Protein surfaces built mostly from β-strands pose an awkward chemical problem: oily and charged side chains lie close together, and a binder must cover the first kind without leaving the second short of partners. The site here is such a surface, on a VOC family protein from Hydrogenophaga, and the binder is a nanobody. All structures and binding outcomes below come from computation, not from experiment.

Target sequence: MAITKLRLAYHVHDDVAALSAFYEKALGFEYLFQDADRWLEMKVGDARFALASRAEAAEACRGPVLVFDSDDLEADADAIRRHGGEVTGQRDMGAHGRTLTARDPSGTVFQLFARPKGRHPT

Starting nanobody: QVQLQESGGGLVQAGGSLRLSCAASGTTVSSYPFGWYRQAPGKEREFVATISSTGSTKYADSVKGRFTISRDNAKNTVYLQMNSLKPEDTAVYYCAVHEGPLYSDIYWGQGTQVTVSS

Here is the predicted structure of the unmutated complex.
Amino acid sequence: MAITKLRLAYHVHDDVAALSAFYEKALGFEYLFQDADRWLEMKVGDARFALASRAEAAEACRGPVLVFDSDDLEADADAIRRHGGEVTGQRDMGAHGRTLTARDPSGTVFQLFARPKGRHPT
Amino acid sequence: QVQLQESGGGLVQAGGSLRLSCAASGTTVSSYPFGWYRQAPGKEREFVATISSTGSTKYADSVKGRFTISRDNAKNTVYLQMNSLKPEDTAVYYCAVHEGPLYSDIYWGQGTQVTVSS
Repeated sequence: MAITKLRLAYHVHDDVAALSAFYEKALGFEYLFQDADRWLEMKVGDARFALASRAEAAEACRGPVLVFDSDDLEADADAIRRHGGEVTGQRDMGAHGRTLTARDPSGTVFQLFARPKGRHPT
Repeated sequence: QVQLQESGGGLVQAGGSLRLSCAASGTTVSSYPFGWYRQAPGKEREFVATISSTGSTKYADSVKGRFTISRDNAKNTVYLQMNSLKPEDTAVYYCAVHEGPLYSDIYWGQGTQVTVSS
């Protein structure tokens, strides 16, 4: 089995700090960290939720993006294509891991993430 | 391999000061966001302070004006200066870094105990 978990969901917005105030104040999400204007992440129980600038976000997404962990990006890409999906892009950051961007048959954009074996975030 | 080692904790009287250090290896303190988090007994780990890759800082409301996060790029170390300490600040303090695509890799230190007596 190639998909192993739902890693995170992120919502796209040009001003991540401004939008984070809504989730923090109205919904009680816990702030975790921010990197410049590119990414702001919060915790919702055990789940990860983030706000991402357009520059950091998957191309052509129209709403929130679900990101899943994959242990075999090539096998998953093939399965996506066989079942009516489309692979629209890939990003390779070497030792930091790889992402793949896809559409399901309805046109919804999602991403897969794979890291090199032996890398174990805490 | 990313490793973070906290130090500088200890026992201090209320109103006192401590400086925590987070020495990093396998990563660079100016390349990714770092943060300090704390966990008191019976409570969930909570955000204390962060410093972004560009040097911008953010603080939890409960520590604003008393705590300062900073970094020394030459020593590859992040600091938390804690002033005007209160018994409510008693906790294990953890350093963390968030790196990789979509900030997916989180590395935690092992923690350092801070105990503030009244």

Residues are numbered sequentially along each chain, not by an antibody scheme. The starting nanobody, which has no reliably predicted position on the target, is the current lead at the outset.

## Variant 1: along CDR3

E99K+Y103G+I106E leaves the ranking about the same. It reverses one charge, removes a ring and adds an acid, but neither version docks convincingly, so there are no contacts to compare. The starting design stays.

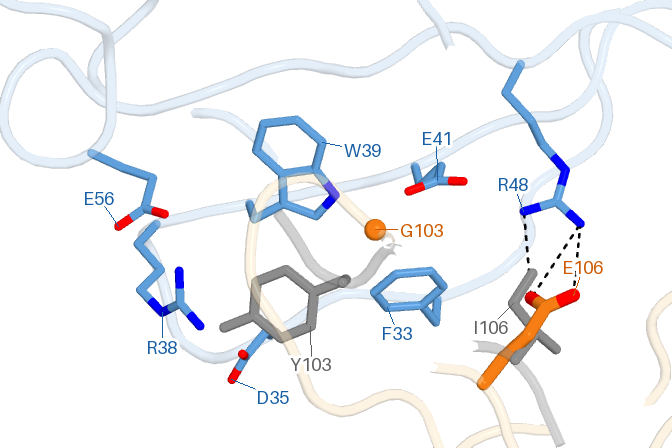
Y103G and I106E near target Phe33, Trp39 and Arg48, with old side chains gray, new ones orange and target residues blue. Only one of the repeated predictions is pictured each time, with dashes for its possible hydrogen bonds; some don't hold up in repeat predictions, and the text doesn't count them.

## Variant 2: positions 54 and 98

With T54D+H98F, predicted affinity is higher, and a credible complex appears. Asp54 in CDR2 rests against target Ala36, while Phe98 in CDR3 meets target Leu32 and Phe33. A nonpolar ring plausibly suits that oily pair better than histidine, though the two replacements are not separated. Both carry forward.

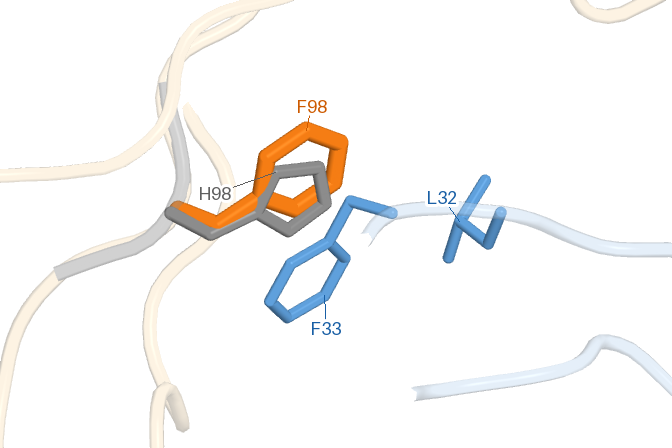
H98F beside target Leu32 and Phe33.

## Variant 3: position 101

Computed binding goes down with P101Y. The CDR3 proline lies against target Met93, His96, Gly97, Thr99 and Phe113, whereas tyrosine keeps only Met93. A compact ring seems to fit this spot better than a long aromatic one, and proline stays.

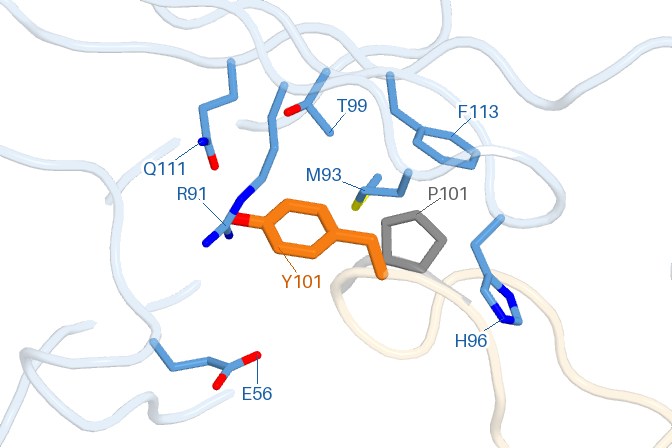
P101Y among target Met93, His96, Thr99 and Phe113.

## Variant 4: two leucines

S52L+F98L ranks far lower. In the current lead, Ser52 of CDR2 hydrogen-bonds to target Asp35 and the backbone of Ala36, which a leucine side chain cannot do, and Phe98 covers target Leu32 and Phe33. The variant has no dependable placement and is dropped.

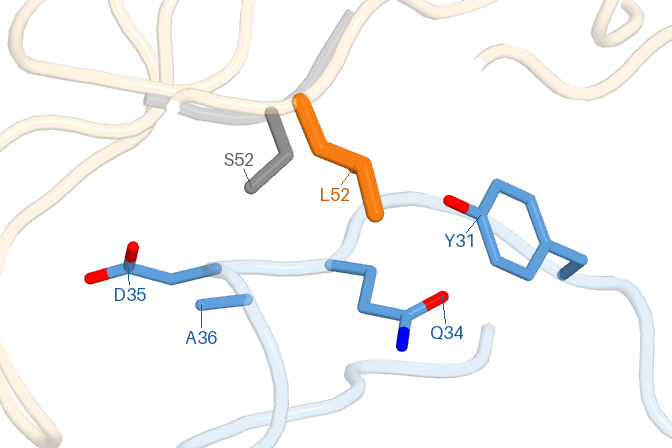
S52L near target Gln34, Asp35 and Ala36.

## Variant 5: all three loops

Predicted affinity is much lower for P33I+K58W+P101K, which no longer docks reliably. It alters binder Pro33, which lies on target Phe33 and Asp35, binder Lys58 beside target Tyr31, and the well-surrounded binder Pro101. Losing two prolines may loosen the loops, but no single replacement can be blamed. None is kept.

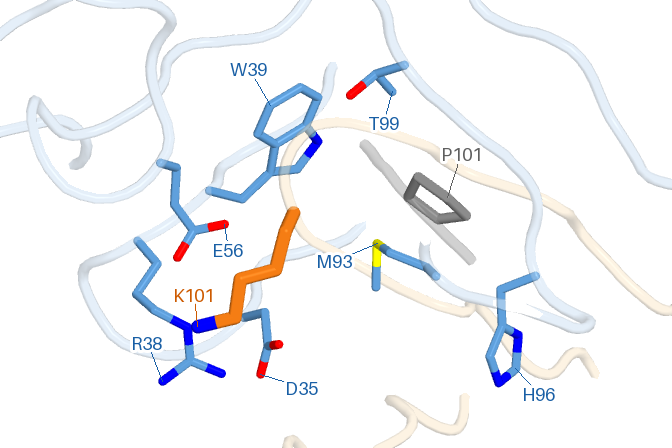
P101K with target Met93, His96 and Thr99, the variant laid onto the earlier design's pose.

## Variant 6: position 98

F98L alone leaves computed binding about level. Leucine holds on to target Phe33 but loses Leu32. Binder Tyr37 and Ala96 now reach that phenylalanine as Thr50 leaves it, and binder Ser52 trades its bond to target Asp35 for one to the Gln34 backbone. This tolerance suggests that variant 4 suffered from S52L, alone or in combination. Phe98 stays.

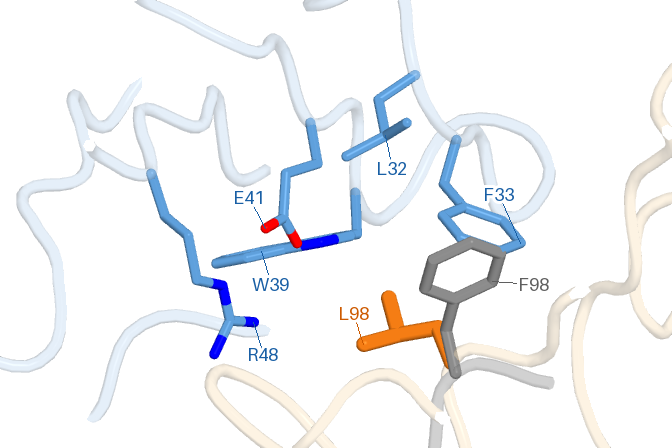
F98L beside target Leu32, Phe33 and Trp39.

## Variant 7: positions 33 and 106

P33H+I106F ranks lower. Both new rings keep the old partners: target Phe33 and Asp35 for His33, and target Arg48 for Phe106. The nanobody shifts, however, and despite new CDR3 contacts, its Thr50 loses a hydrogen bond to target Tyr31 and contact with Phe33. Extra bulk may be displacing it. The current lead stands.

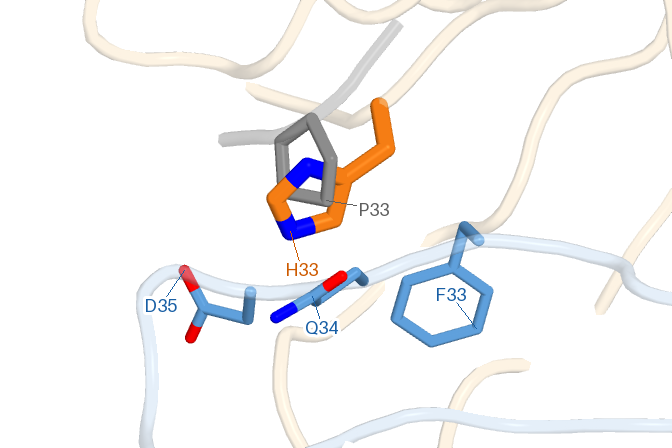
P33H next to target Phe33, Gln34 and Asp35.

## Variant 8: positions 53 and 103

Computed binding goes down for S53G+Y103P, and the docking becomes uncertain. Binder Ser53 normally hydrogen-bonds to target Asp35 and Arg38. Binder Tyr103 also bonds to Asp35, lies against target Phe33 and Trp39, and reaches target Arg48 through its backbone. Removing both hydroxyls probably deprives the aspartate of partners, so both original residues remain.

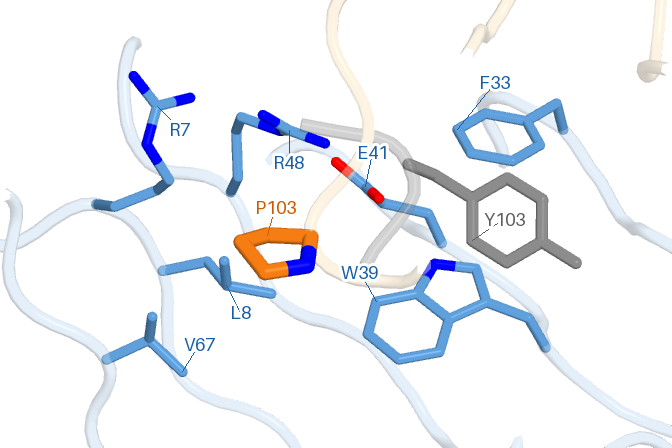
Y103P with target Phe33, Trp39 and Arg48, the variant laid onto the earlier design's pose.

## Variant 9: the far end of CDR3

For L102I+I106E+Y107H, predicted affinity is higher. Where Ile106 merely touches target Arg48, Glu106 forms a salt bridge, albeit near the like-charged target Glu41. Ile102 keeps target Trp39 and Val67 and exchanges Tyr10 for Thr99. His107 gives up the tyrosine's contacts with target Arg119 and Pro121. The salt bridge is an appealing but unisolated explanation, and all three replacements enter the current lead.

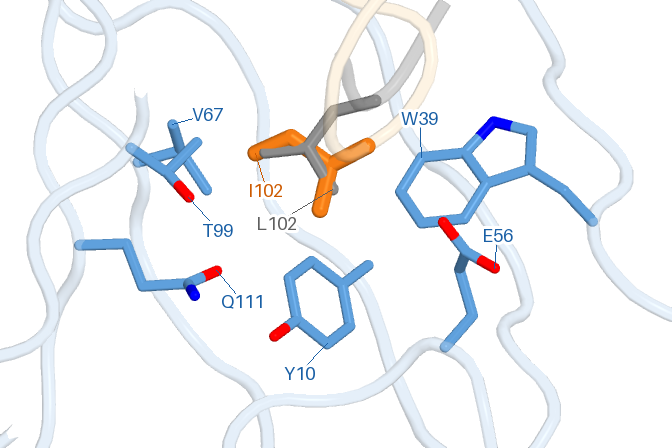
L102I among target Tyr10, Trp39, Val67 and Thr99.

## Variant 10: positions 52 and 100

S52L+G100W ranks much lower. Leu52 touches target Gln34 but forfeits serine's hydrogen bonds to Asp35 and Ala36. Trp100 presses against target Met93 and His96, which glycine only grazes. The whole binder moves, and its Thr50 leaves target Tyr31 and Phe33. Lost polar bonds and added bulk could each be responsible, and neither replacement is kept.

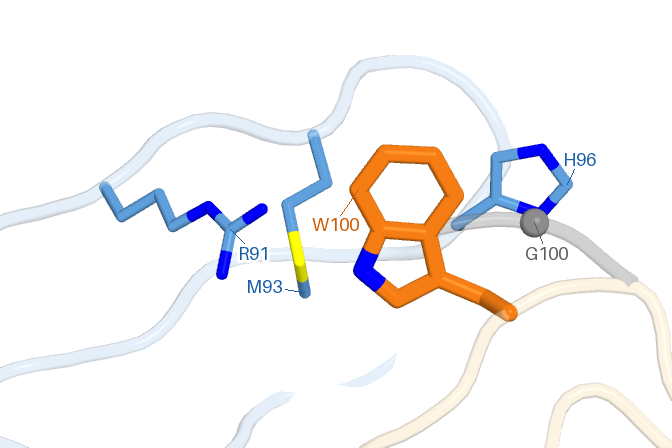
G100W near target Arg91, Met93 and His96, the old binder laid onto the new pose.

## Variant 11: position 58

Predicted affinity is essentially unchanged by K58I. Like lysine, isoleucine lies against target Tyr31, and it adds Gln34. Either residue's hydrocarbon portion appears adequate here, so Lys58 stays in the current lead.

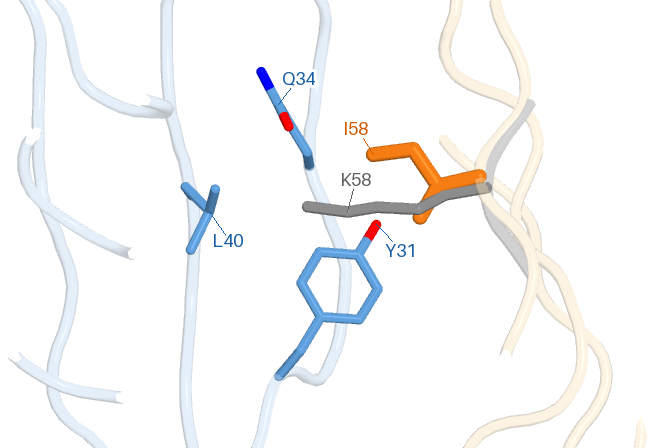
K58I beside target Tyr31 and Gln34.

## Variant 12: the middle of CDR3

Computed binding goes down sharply with Y103L+S104G+D105Y. Leu103 abandons the tyrosine's place at target Phe33, Asp35 and Trp39 for Val67, Thr99 and Phe113. Gly104 only brushes target Arg7, which Ser104 binds through its backbone, and Tyr105 moves from target His96 toward Arg115 and Arg119. The binder shifts and its Ser52 loses its hydrogen bonds, which the new contacts apparently cannot offset. The variant is discarded.

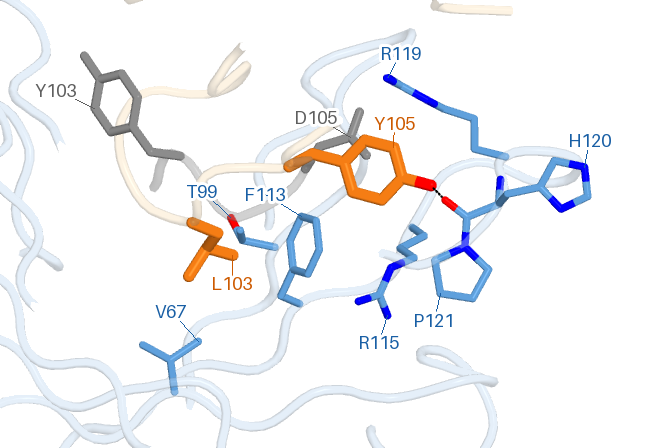
Y103L and D105Y with target Val67, Phe113, Arg115 and Arg119.

## Variant 13: position 99

E99A ranks higher. Alanine still touches target His96 but cannot make glutamate's hydrogen bond to it. Instead, binder Thr27 and Asp105 bond to that histidine, and binder Tyr32 settles against it. The smaller side chain seems to make room for its neighbors, and it carries forward.

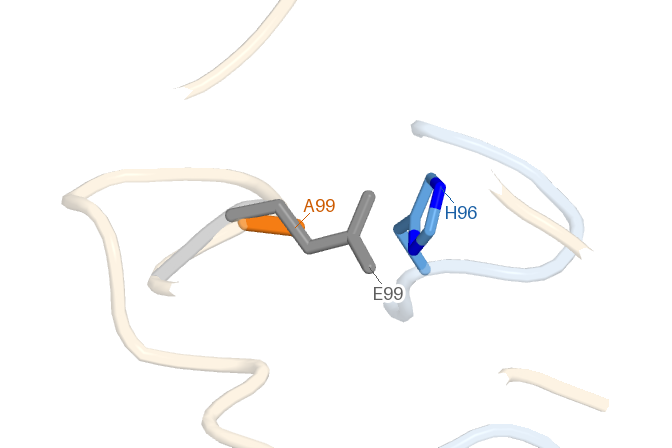
E99A next to target His96.

## Variant 14: positions 53, 98 and 100

With S53T+F98Y+G100F, predicted affinity is far lower and no trustworthy complex forms. Each replacement adds bulk: a methyl where binder Ser53 bonds to target Asp35, a hydroxyl where Phe98 meets target Leu32 and Phe33, and a ring beside target Met93 and His96. Crowding is plausible, though its source is unresolved. The current lead holds.

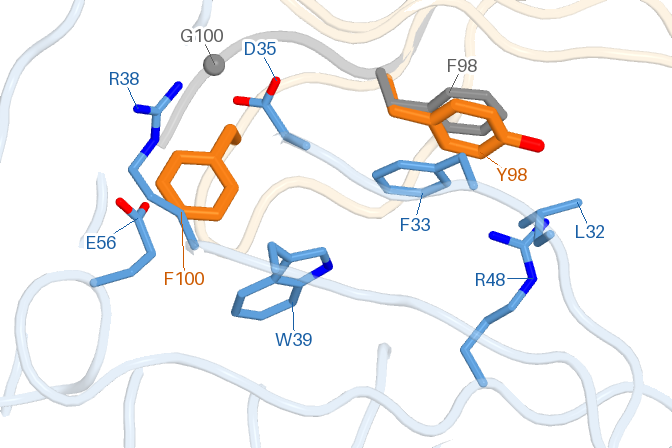
G100F and F98Y with target Leu32, Phe33 and Trp39, the variant laid onto the earlier design's pose.

## Variant 15: positions 58 and 102

Computed binding goes up with K58I+I102L. Ile58 again adds target Gln34. Leu102 keeps isoleucine's contacts with target Trp39, Val67 and Thr99 and also reaches Gln111, while binder His107 gains a hydrogen bond to target Arg115. Since K58I made little difference earlier, leucine's shape is the likelier cause. Both are kept.

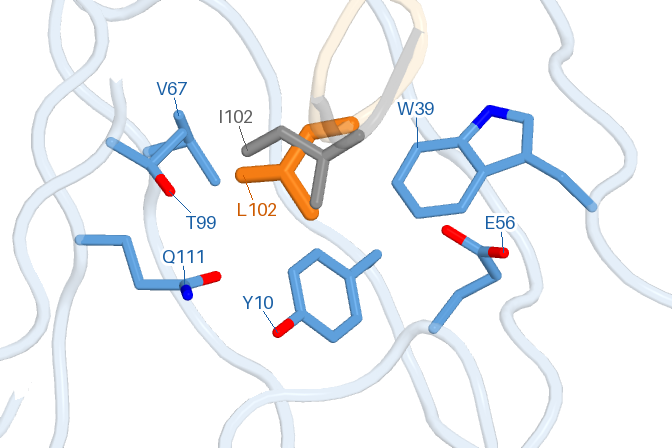
I102L among target Trp39, Val67, Thr99 and Gln111.

## Variant 16: positions 33 and 53

P33E+S53W ranks far lower, with no reliable docking. Both binder positions border target Asp35 in the current lead. Glutamate would put a like charge beside it, and tryptophan would replace a small hydrogen-bonding hydroxyl with a large ring. Either could disrupt the fit, and neither is adopted.

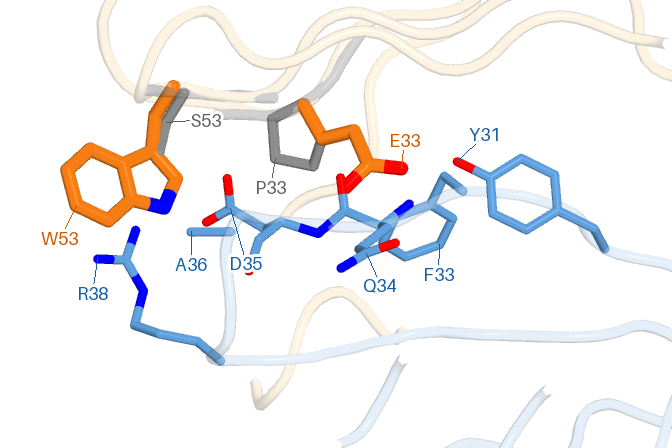
S53W and P33E near target Phe33, Asp35 and Arg38, the variant laid onto the earlier design's pose.

## Variant 17: back to position 58

I58K leaves computed binding about where it was. Lysine retains target Tyr31 and loses Gln34 at no apparent cost, which supports I102L as the source of the gain in variant 15. Ile58 stays.

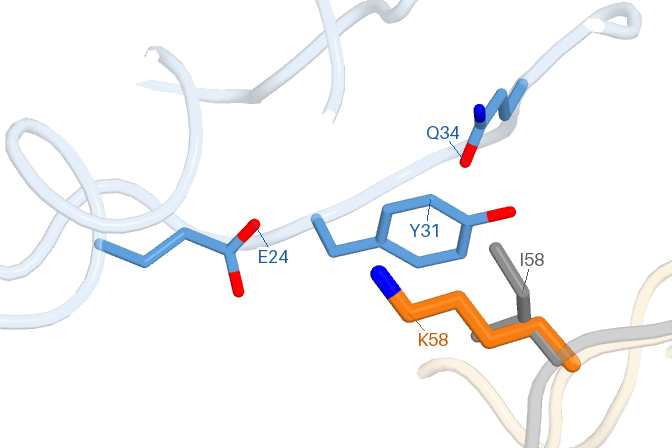
I58K beside target Tyr31 and Gln34.

## Variant 18: positions 104 and 106

Predicted affinity is much lower for S104T+E106I. Thr104 still touches target Arg7 and Phe113 but loses the backbone hydrogen bond to Arg7. Ile106 gives up the salt bridge to target Arg48 and a backbone bond to Arg115, and binder His107 also lets go of Arg115. These arginines seem to need polar partners, although the two replacements' effects cannot be separated. Neither is kept.

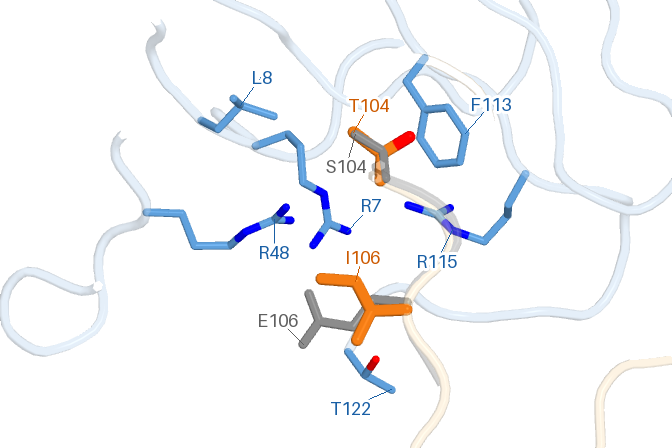
S104T and E106I with target Arg7, Arg48, Phe113 and Arg115.

## What this target wants

The best design is variant 15, which carries T54D+K58I+H98F+E99A+I106E+Y107H relative to the start. It ranks far higher than the starting nanobody, and its interface is predicted with confidence.

Final nanobody: QVQLQESGGGLVQAGGSLRLSCAASGTTVSSYPFGWYRQAPGKEREFVATISSDGSTIYADSVKGRFTISRDNAKNTVYLQMNSLKPEDTAVYYCAVFAGPLYSDEHWGQGTQVTVSS

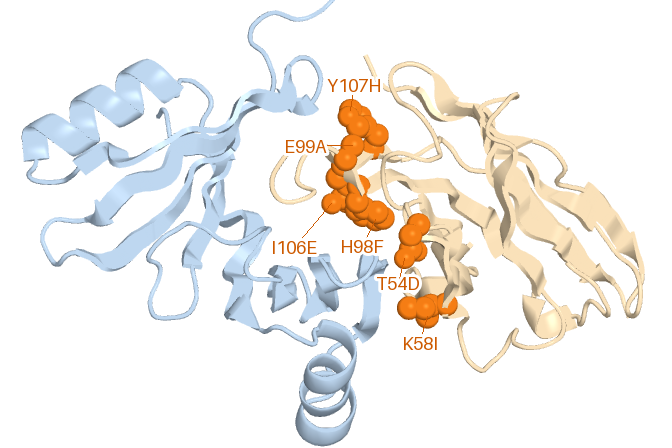
The final complex, with the target pale blue, the binder pale orange and side chains that differ from the start as orange spheres.

The predictions favor a CDR3 with well-fitted nonpolar side chains: Phe or Leu at 98 against target Phe33, Pro101 against target Met93 and Phe113, and Leu102 against target Trp39 and Val67. Small Ala99 appears to let other binder residues gather around target His96.

They also favor polar partners for the target's charges. Binder Ser52, Ser53 and Tyr103 offer hydroxyls to target Asp35, with Pro33 alongside. Binder Glu106 and Asp105 pair with target Arg48 and Arg115 respectively, and the backbone of Ser104 bonds to target Arg7. Binder position 58 accepts either Lys or Ile.

The clearest thing to avoid is tyrosine at 101. On the less certain evidence of combined replacements, the predictions also disfavor bulk at binder positions 33, 52, 53 and 100, losing Tyr103, and stripping the polar contacts from 104 and 106.